The starting design was a nanobody of 126 residues, set against the stress-response A/B barrel domain-containing protein from Vibrio. Every structure and every binding outcome described here came out of a structure prediction model, and none was measured at the bench. Residues are numbered sequentially along each chain.

Target sequence: MKTYNVFYSVKQGVSSEQVSKLTDEFIAQLRTHELVESAASSRIVNKGNFPEMPDFHLAVNFKDQAQMDASFHTIRLSLMTTYPHADLMRSVADFKVTFSESLSDLPVA

Starting nanobody: QVQLVESGGGLVQAGGSLRLSCAASGRTYYLGTQGWFRQAPGKEREIVGAINWFPDTTYYADSVRGRVTISRDYAQNTVYLQMNSLKPEDTAVYYCAASTIQSSTIKTRREEYNYWGQGTQVTVSS

Modelled complex:
């Protein structure tokens, strides 16, 4: 499984309820277009020794590399500049992105 | 796993225009910022300008501000540098570069860039 991770906070003056709604609509859009294996958003409640950690995490899971490559192609061509993704990205403060993969999918050395 | 290939360099008369292209291949969704750098003989490589993939923001160095425009084509994974009102001092090797840092802040420092093209020569004759 391949995962696209976005960490973000809500812009000052923007409702976190509005951002949560946009996030849920984006996840629903990804599922309706069959672009992802699963997706979920969560609030980071204990930042530990990472005080700069944003408040929220969106995880988008793809079954394999082939699905991730194909889905990003579609997202960049059709979904990136339209509702709800564009509106969501205008509503968040400084985001950070990382990519991760399941350890169980890695070959044993 | 991203490759960058520049094209469009050449010889042009002062006052002329030239458009450089940077075609990216591979997993381009890892990229946050793409930029153009140049290096004249005997000088250090310097930024010309940069563009974030999202949000759609641009940066231009003071030496070229008002004379260059960076644009992109999402379908072809290509970034363009349109240069107008070219001067002999614009003569350099132009490099396409890309950063894997994805954030709302456009990256302008050379060390923030992970991928580099081979370069394309631009020569501006007086």
């Amino acid at each position: 499984m391949k995962t696209y991770n976005v960490f973000y906070s809500v812009k000052q003056g923007v409702s976190s309820e509005q951002v949560s709604k946009l996030t849920d609509e984006f996840i629903a859009q990804l599922r309706t277009h069959e672009l992802v294996e699963s997706a979920a958003s969560s609030r980071i409640v204990n930042k530990g020794n990472f005080p700069e950690m944003p408040d929220f995490h969106l995880a988008v899971n793809f079954k394999d590399q082939a699905q991730m490559d194909a889905s990003f192609h579609t997202i960049r061509l059709s979904l990136m500049t339209t509702y709800p993704h564009a509106d969501l990205m205008r509503s968040v403060a400084d985001f950070k992105v990382t990519f991760s993969e399941s350890l169980s999918d890695l070959p044993v050395a | 796993q991203v490759q960058l290939v520049e094209s469009g360099g050449g010889l042009v008369q002062a006052g002329g225009s030239l458009r450089l292209s940077c075609a990216a291949s591979g997993r381009t969704y890892y990229l946050g910022t793409q930029g153009w750098f140049r290096q004249a003989p005997g000088k250090e490589r310097e930024i010309v300008g940069a563009i974030n993939w999202f949000p759609d923001t641009t940066y231009y160095a003071d030496s070229v501000r008002g004379r260059v425009t960076i644009s992109r084509d999402y379908a072809q994974n290509t970034v363009y540098l349109q240069m107008n009102s070219l001067k002999p001092e614009d003569t350099a090797v132009y490099y396409c570069a890309a950063s894997t840092i994805q954030s709302s802040t456009i990256k302008t420092r050379r060390e923030e860039y992970n991928y580099w093209g081979q370069g394309t020569q631009v020569t501006v004759s007086s």

In its predicted pose, the nanobody laid its three loops across a surface formed by target helices and a strand. CDR1 sat over the helical part. Arg27 formed a salt bridge with target Asp69 and packed against Gln65, while Tyr29 hydrogen-bonded to both of those residues and packed among Met68, Phe72 and Phe99. Thr28 hydrogen-bonded to target Arg76, and Tyr30 rested on Phe99. In CDR2, Trp53 lay against target Arg76, and Phe54 sat among Met80, His85 and Met89. CDR3 met the strand, with Gln102 against target Val97 and Ser104 hydrogen-bonded to Asp94 and packed on Phe95. Two framework residues helped, Tyr74 on target Met80 and Asn77 by a hydrogen bond to Arg76.

The first mutant combined Thr28 to Val, Pro55 to Ala and Ser104 to Gly, and it was predicted to stabilize the complex. Val28 kept a hydrogen bond to target Arg76 through its backbone, and Ala55 grazed Phe95 much as Pro55 had. Gly104 gave up the side-chain bond to Asp94 but paired backbone to backbone with Phe95. Nearby, Tyr30 gained a hydrogen bond to Gln65 and packing on Met68. The smaller side chains evidently cost little, though the three mutations cannot be ranked against one another. All three were carried into the parent sequence.

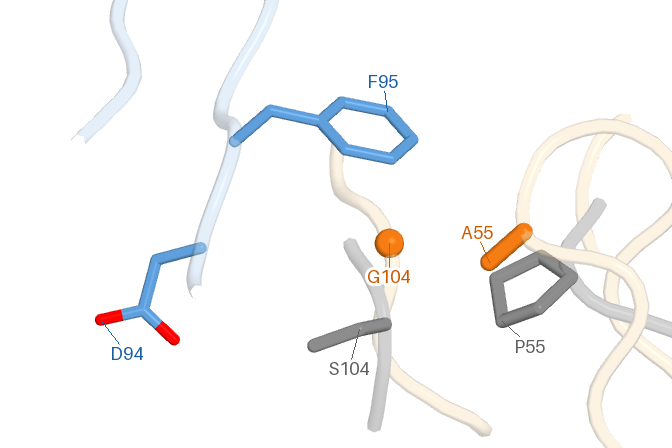
Close-up of Ser104 to Gly and Pro55 to Ala beside target Asp94 and Phe95, with the old side chains in gray, the new ones in orange and the target's residues in blue. Each close-up shows one of several predicted models, with close polar atoms joined by dashes; the discussion ignores those that don't recur across predictions.

Next, Tyr29 to Leu, Trp53 to Phe and Phe54 to Trp were made together, and the mutant scored far below the parent sequence. Leu29 still packed on target Asp69, Phe72 and His73 but no longer on Arg76. Phe53 only brushed Arg76, which Trp53 had covered. Trp54 actually reached more of the target, adding Ile75, His85 and Phe95, yet Ile101 in CDR3 lost its packing on Phe95, Val97 and Phe99. One plausible reading is that the larger Trp54 ring gained contacts at its neighbors' expense. The parent sequence stayed as it was.

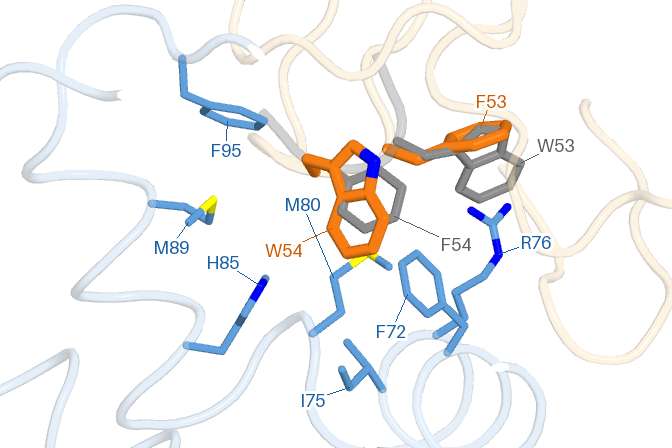
Close-up of Phe54 to Trp and Trp53 to Phe, with target Phe72, Ile75, Arg76, Met80, His85, Met89 and Phe95.

A single mutation followed, Ser103 to Tyr, and it was predicted to be strongly harmful. Ser103 had merely packed on target Lys96. Tyr103 did far more on paper: its side chain hydrogen-bonded to the backbone of Met89 and packed on Val92, Ala93 and Phe95. The contacts therefore do not explain the drop, although the bulk of the ring, where a small serine had been, is a reasonable suspect. Ser103 was retained.

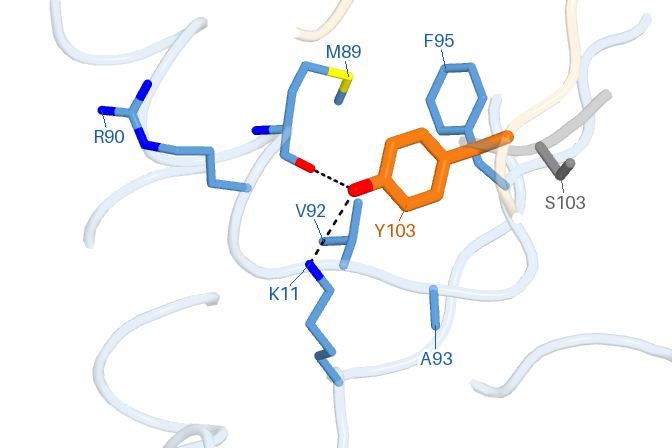
Close-up of Ser103 to Tyr, with the old binder laid onto the new pose, near target Lys11, Met89, Arg90, Val92, Ala93 and Phe95.

The same tyrosine returned in a mutant carrying Trp53 to Gln, Ser103 to Tyr and Gly104 to Asn, which ranked worse than the parent sequence. Gln53 just grazed target Arg76 and Met80, and Tyr103 now made only slight contact with Phe95. Asn104 packed on Asp94 and Phe95 but lost the backbone pairing that Gly104 had made with Phe95. Replacing the broad tryptophan ring probably weakened the cover over Arg76, but the three effects are mixed here. None of these mutations was kept.

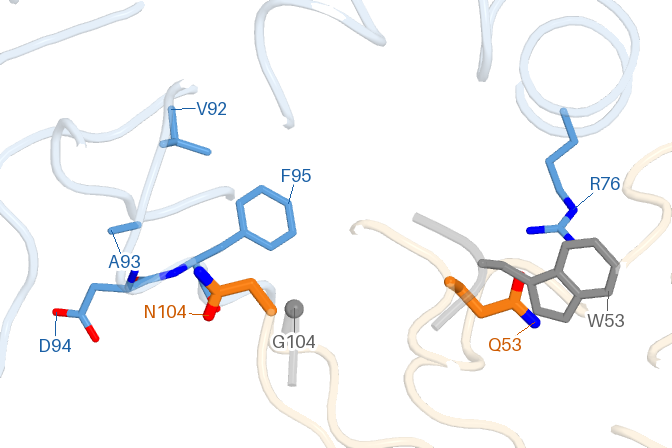
Close-up of Gly104 to Asn and Trp53 to Gln, with target Arg76, Val92, Ala93, Asp94 and Phe95.

Ser103 to Phe, made alone, was predicted to destabilize the complex by a wide margin. Phe103 packed on target Phe95, but three neighboring contacts went: the backbone hydrogen bond from Leu31 to Arg76, the packing of Ile101 on Phe95, and the backbone pairing of Gln102 with Val97. As with tyrosine, a large aromatic side chain at 103 seems to be more than this spot accommodates. The parent sequence again went forward unchanged.

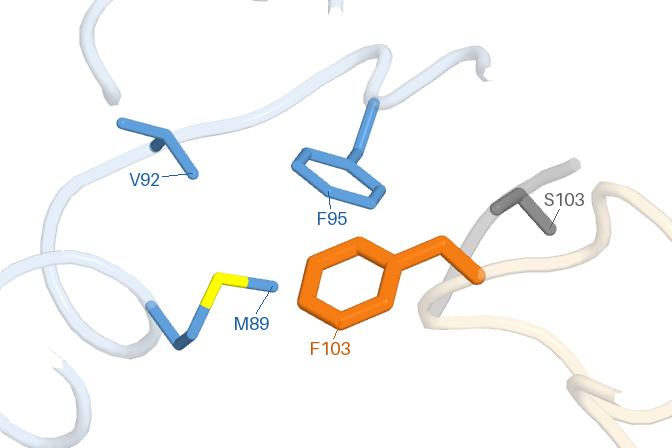
Close-up of Ser103 to Phe, with the old binder laid onto the new pose, near target Met89, Val92 and Phe95.

Trp53 to Gln was then tested by itself, and it too was predicted to be harmful. Gln53 exchanged packing on target Arg76 for a hydrogen bond to the same residue, and Gly104 gained a backbone hydrogen bond to Asp94. So the mutant lost ground despite two new polar contacts. The likely reason is that a flat aromatic ring suits the long, charged arginine better than a single hydrogen bond does. Trp53 stayed.

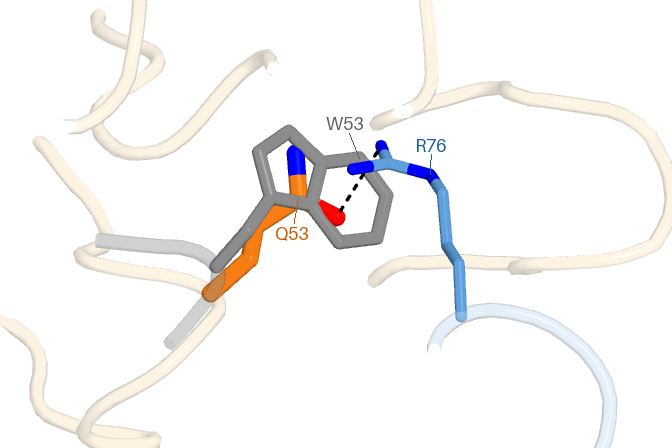
Close-up of Trp53 to Gln at target Arg76.

The mutant with Tyr29 to Lys and Tyr30 to Val ranked far worse. In the parent sequence, Tyr29 packed on target Phe72, His73 and Arg76, while Tyr30 hydrogen-bonded to Gln65 and Asp69 and packed on Met68, Phe72 and Phe99. The model could not place either replacement reliably, so no new contacts can be read. Lysine would bring a positive charge close to Arg76, which may be part of the problem. Both tyrosines were retained.

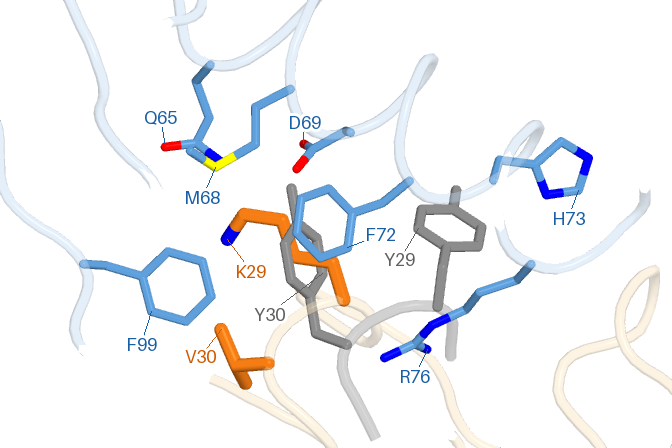
Close-up of Tyr29 to Lys and Tyr30 to Val, with target Gln65, Met68, Asp69, Phe72, His73, Arg76 and Phe99.

Lysine appeared again in Tyr29 to Lys, Phe54 to Tyr and Gly104 to Arg, a mutant that also scored far below the parent sequence. None of the three new side chains had a trustworthy position. Two added positive charges on a surface that already presents Arg76 could well be unfavorable, but the result does not say which mutation did the damage, and it does not by itself condemn Tyr54. Nothing was carried forward.

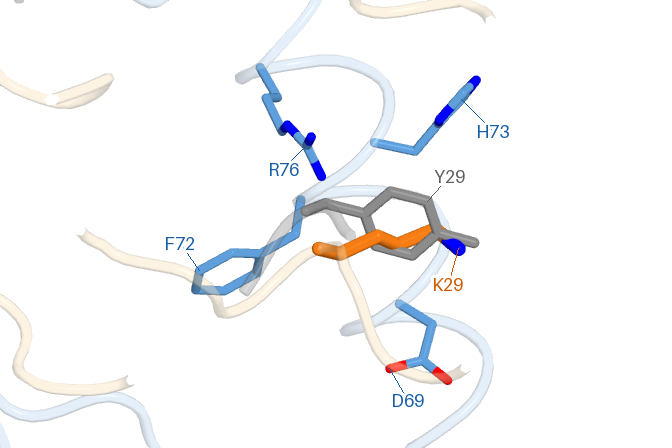
Close-up of Tyr29 to Lys, with target Asp69, Phe72, His73 and Arg76.

With Arg27 to Phe and Ala55 to Asp, the outcome was close to neutral, and the pair was predicted to be harmless. Phe27 surrendered the salt bridge with target Asp69 and packed on Phe99 instead, while Asp55 lightly touched Met80 and Thr81. The whole nanobody shifted, and Tyr29 now hydrogen-bonded to Asp69 and packed on Met68 and Phe99. New aromatic packing may have offset the lost charge pair. Without a gain, the parent sequence was left alone.

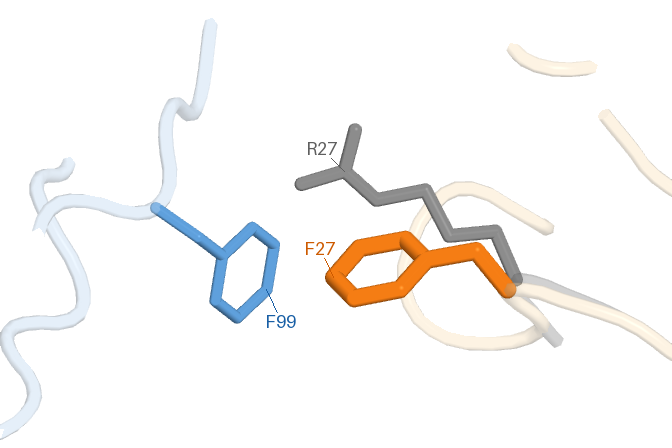
Close-up of Arg27 to Phe, with the old binder laid onto the new pose, near target Phe99.

Arg27 to His, Leu31 to Met and Ser103 to Ile together were predicted to be very harmful. The parent residues had supplied a salt bridge to target Asp69, a backbone hydrogen bond to Arg76 and packing on Lys96, respectively. No replacement could be placed with confidence, so the contacts offer no explanation. Isoleucine is bulkier than serine, which would fit the earlier trouble at 103, but that remains a guess. All three mutations were dropped.

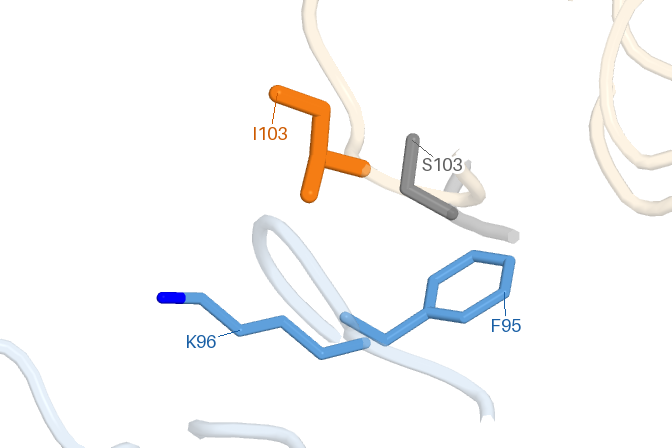
Close-up of Ser103 to Ile, with target Phe95 and Lys96.

The mutant bearing Leu31 to Ile, Gln102 to Ile and Gly104 to Ser ranked about level with the parent sequence. Ile31 lost its steady contact with the target. Ile102 kept the backbone pairing with Val97 and added side-chain packing on Val97 and Phe99. Ser104 packed on Asp94 and Phe95 and hydrogen-bonded to the backbone of Phe95. Gains in CDR3 may have been balanced by the loss at 31, though the combination cannot prove it. The parent sequence did not change.

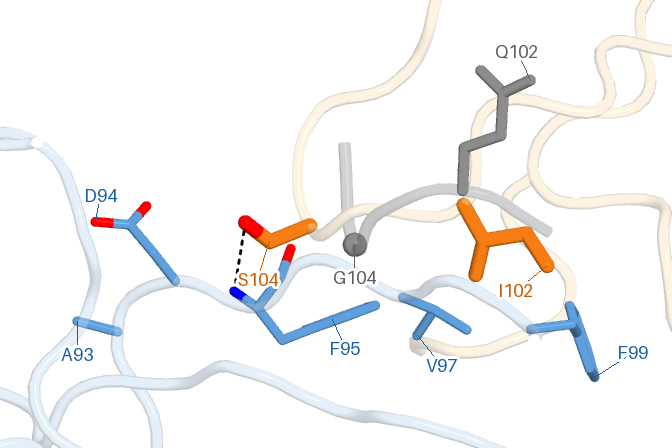
Close-up of Gln102 to Ile and Gly104 to Ser, with target Ala93, Asp94, Phe95, Val97 and Phe99.

Tyr30 to Arg, Ala55 to Thr and Ile101 to Leu, taken together, were predicted to destabilize the complex. Arg30 kept only its packing on target Phe99, losing the hydrogen bonds to Gln65 and Asp69. Thr55 packed more firmly on Phe95, but Leu101 touched Val97 alone, where Ile101 had also reached Phe95 and Phe99. Reduced nonpolar packing in CDR3 is a plausible cause, with the share of each mutation unknown. The parent residues remained.

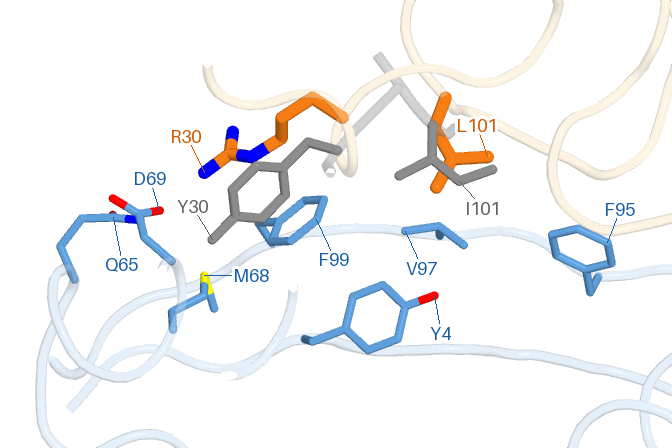
Close-up of Tyr30 to Arg and Ile101 to Leu, with target Tyr4, Gln65, Met68, Asp69, Phe95, Val97 and Phe99.

Val28 to Ala, Tyr29 to His and Ser103 to Thr gave a mutant that ranked worse. Ala28 scarcely met target Arg76, losing the backbone hydrogen bond of Val28. His29 still packed on Phe72 and His73 and bonded to Arg76 through its backbone, and Thr103 hydrogen-bonded to Asp94. Alanine and histidine are smaller than the residues they replaced, so thinner packing on the helix may have outweighed the new polar contacts. None of the three was adopted.

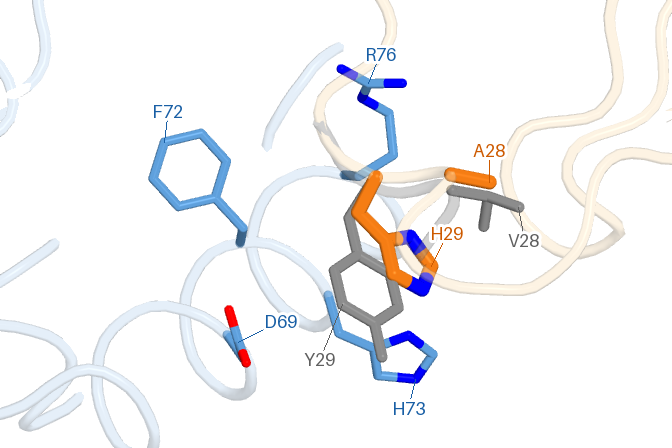
Close-up of Tyr29 to His and Val28 to Ala, with target Asp69, Phe72, His73 and Arg76.

Gln102 to Ile, now on its own, was predicted to be helpful. Ile102 preserved the backbone pairing with target Val97 while its side chain packed on Val97 and Phe99. In CDR1, Tyr29 gained a hydrogen bond to Gln65 and packing on Met68, as Tyr30 gave up those same contacts. A nonpolar side chain simply appears to match this nonpolar patch better than glutamine. Ile102 joined the parent sequence.

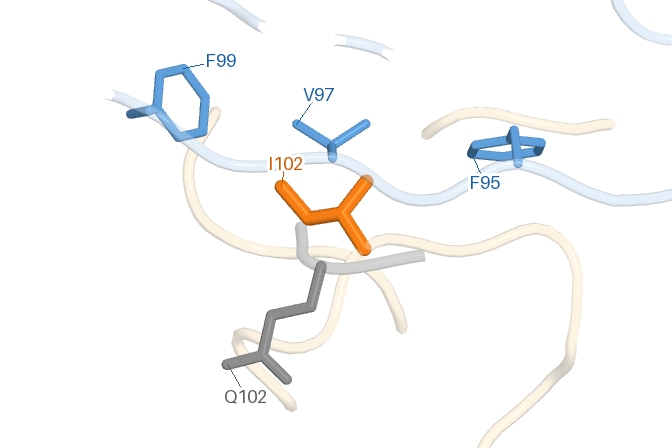
Close-up of Gln102 to Ile, with target Phe95, Val97 and Phe99.

On that new background, Tyr29 to Gln, Tyr30 to Phe and Phe54 to Lys ranked far worse. Gln29 held its hydrogen bond to target Asp69 but lost the one to Gln65 and the packing on Met68. Phe30 still sat on Phe99. Lys54 hydrogen-bonded to Tyr4 and His85 and packed on Met89, Phe95 and Val97, but left Met80. Burying a charged chain among largely nonpolar neighbors is a likely cost, although Gln29 may share the blame. The parent sequence was kept.

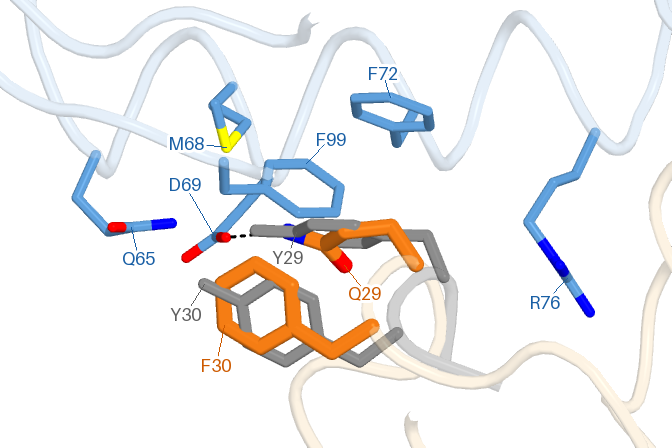
Close-up of Tyr29 to Gln and Tyr30 to Phe, with target Gln65, Met68, Asp69, Phe72, Arg76 and Phe99.

Tyr30 to Val alone left the ranking essentially where it was. Tyr30 had packed on target Phe99, whereas Val30 held no lasting contact. With Tyr29 now making most of the CDR1 contacts, the ring at 30 seems to add little. Tyr30 was retained, as the swap brought no gain.

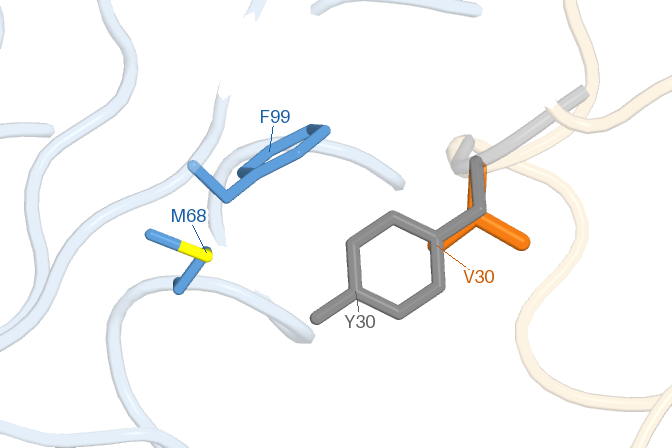
Close-up of Tyr30 to Val, with target Met68 and Phe99.

Phe54 to Tyr and Gly104 to Leu were made together, and this mutant scored above the parent sequence. Tyr54 packed on target Tyr4, Met80 and Phe95, just as Phe54 had. Leu104 gave up the backbone hydrogen bonds to Asp94 and Phe95 and packed on Ala93 and Phe95 instead, while Ile102 added packing on Phe95 but lost its backbone pairing with Val97. Leucine's nonpolar side chain plausibly suits that stretch of strand, but the two mutations were never separated. Both were carried forward.

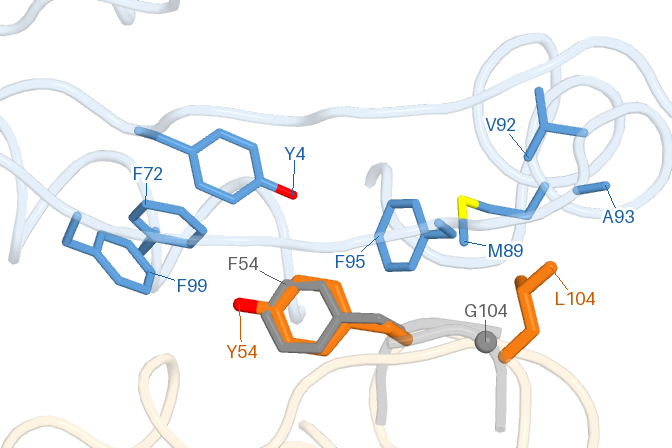
Close-up of Phe54 to Tyr and Gly104 to Leu, with target Tyr4, Phe72, Met89, Val92, Ala93, Phe95 and Phe99.

That mutant was the best of the run. It ranked far better than the starting design, from which it differed by Val28, Tyr54, Ala55, Ile102 and Leu104, and its interface was predicted with confidence.

Best design: QVQLVESGGGLVQAGGSLRLSCAASGRVYYLGTQGWFRQAPGKEREIVGAINWYADTTYYADSVRGRVTISRDYAQNTVYLQMNSLKPEDTAVYYCAASTIISLTIKTRREEYNYWGQGTQVTVSS

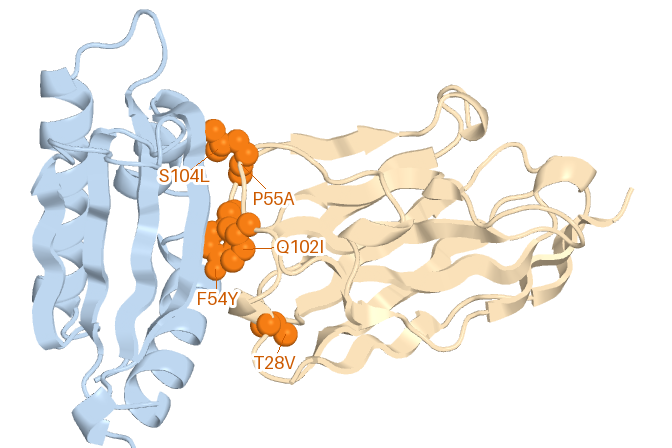
The whole final complex, with the target in pale blue, the binder in pale orange and the side chains that differ from the start as orange spheres.

Taken together, the predictions favor a binder that covers the target's helix with aromatic rings and its strand with nonpolar side chains. Position 29 called for tyrosine, which both packs and hydrogen-bonds around Gln65, Met68, Asp69 and Phe72; leucine, lysine, histidine and glutamine all appeared in losing mutants, though never alone. Position 53 called for tryptophan over Arg76, and there glutamine was harmful by itself. At 54 an aromatic of moderate size, phenylalanine or tyrosine, appeared in the better designs, while tryptophan and lysine turned up only in poor combinations. Position 102 gave the clearest gain, with isoleucine against Val97 and Phe99. Leucine at 104 looked promising against Ala93 and Phe95, with its credit shared with Tyr54. Position 103 was best left as serine, since tyrosine and phenylalanine each failed alone. Position 30 was more forgiving, at least toward valine once Ile102 was in place. What the predictions advise against is bulk at 103, added positive charge near Arg76 or in the nonpolar patch, and trust in contact gains alone, since several mutants made new contacts and still ranked worse.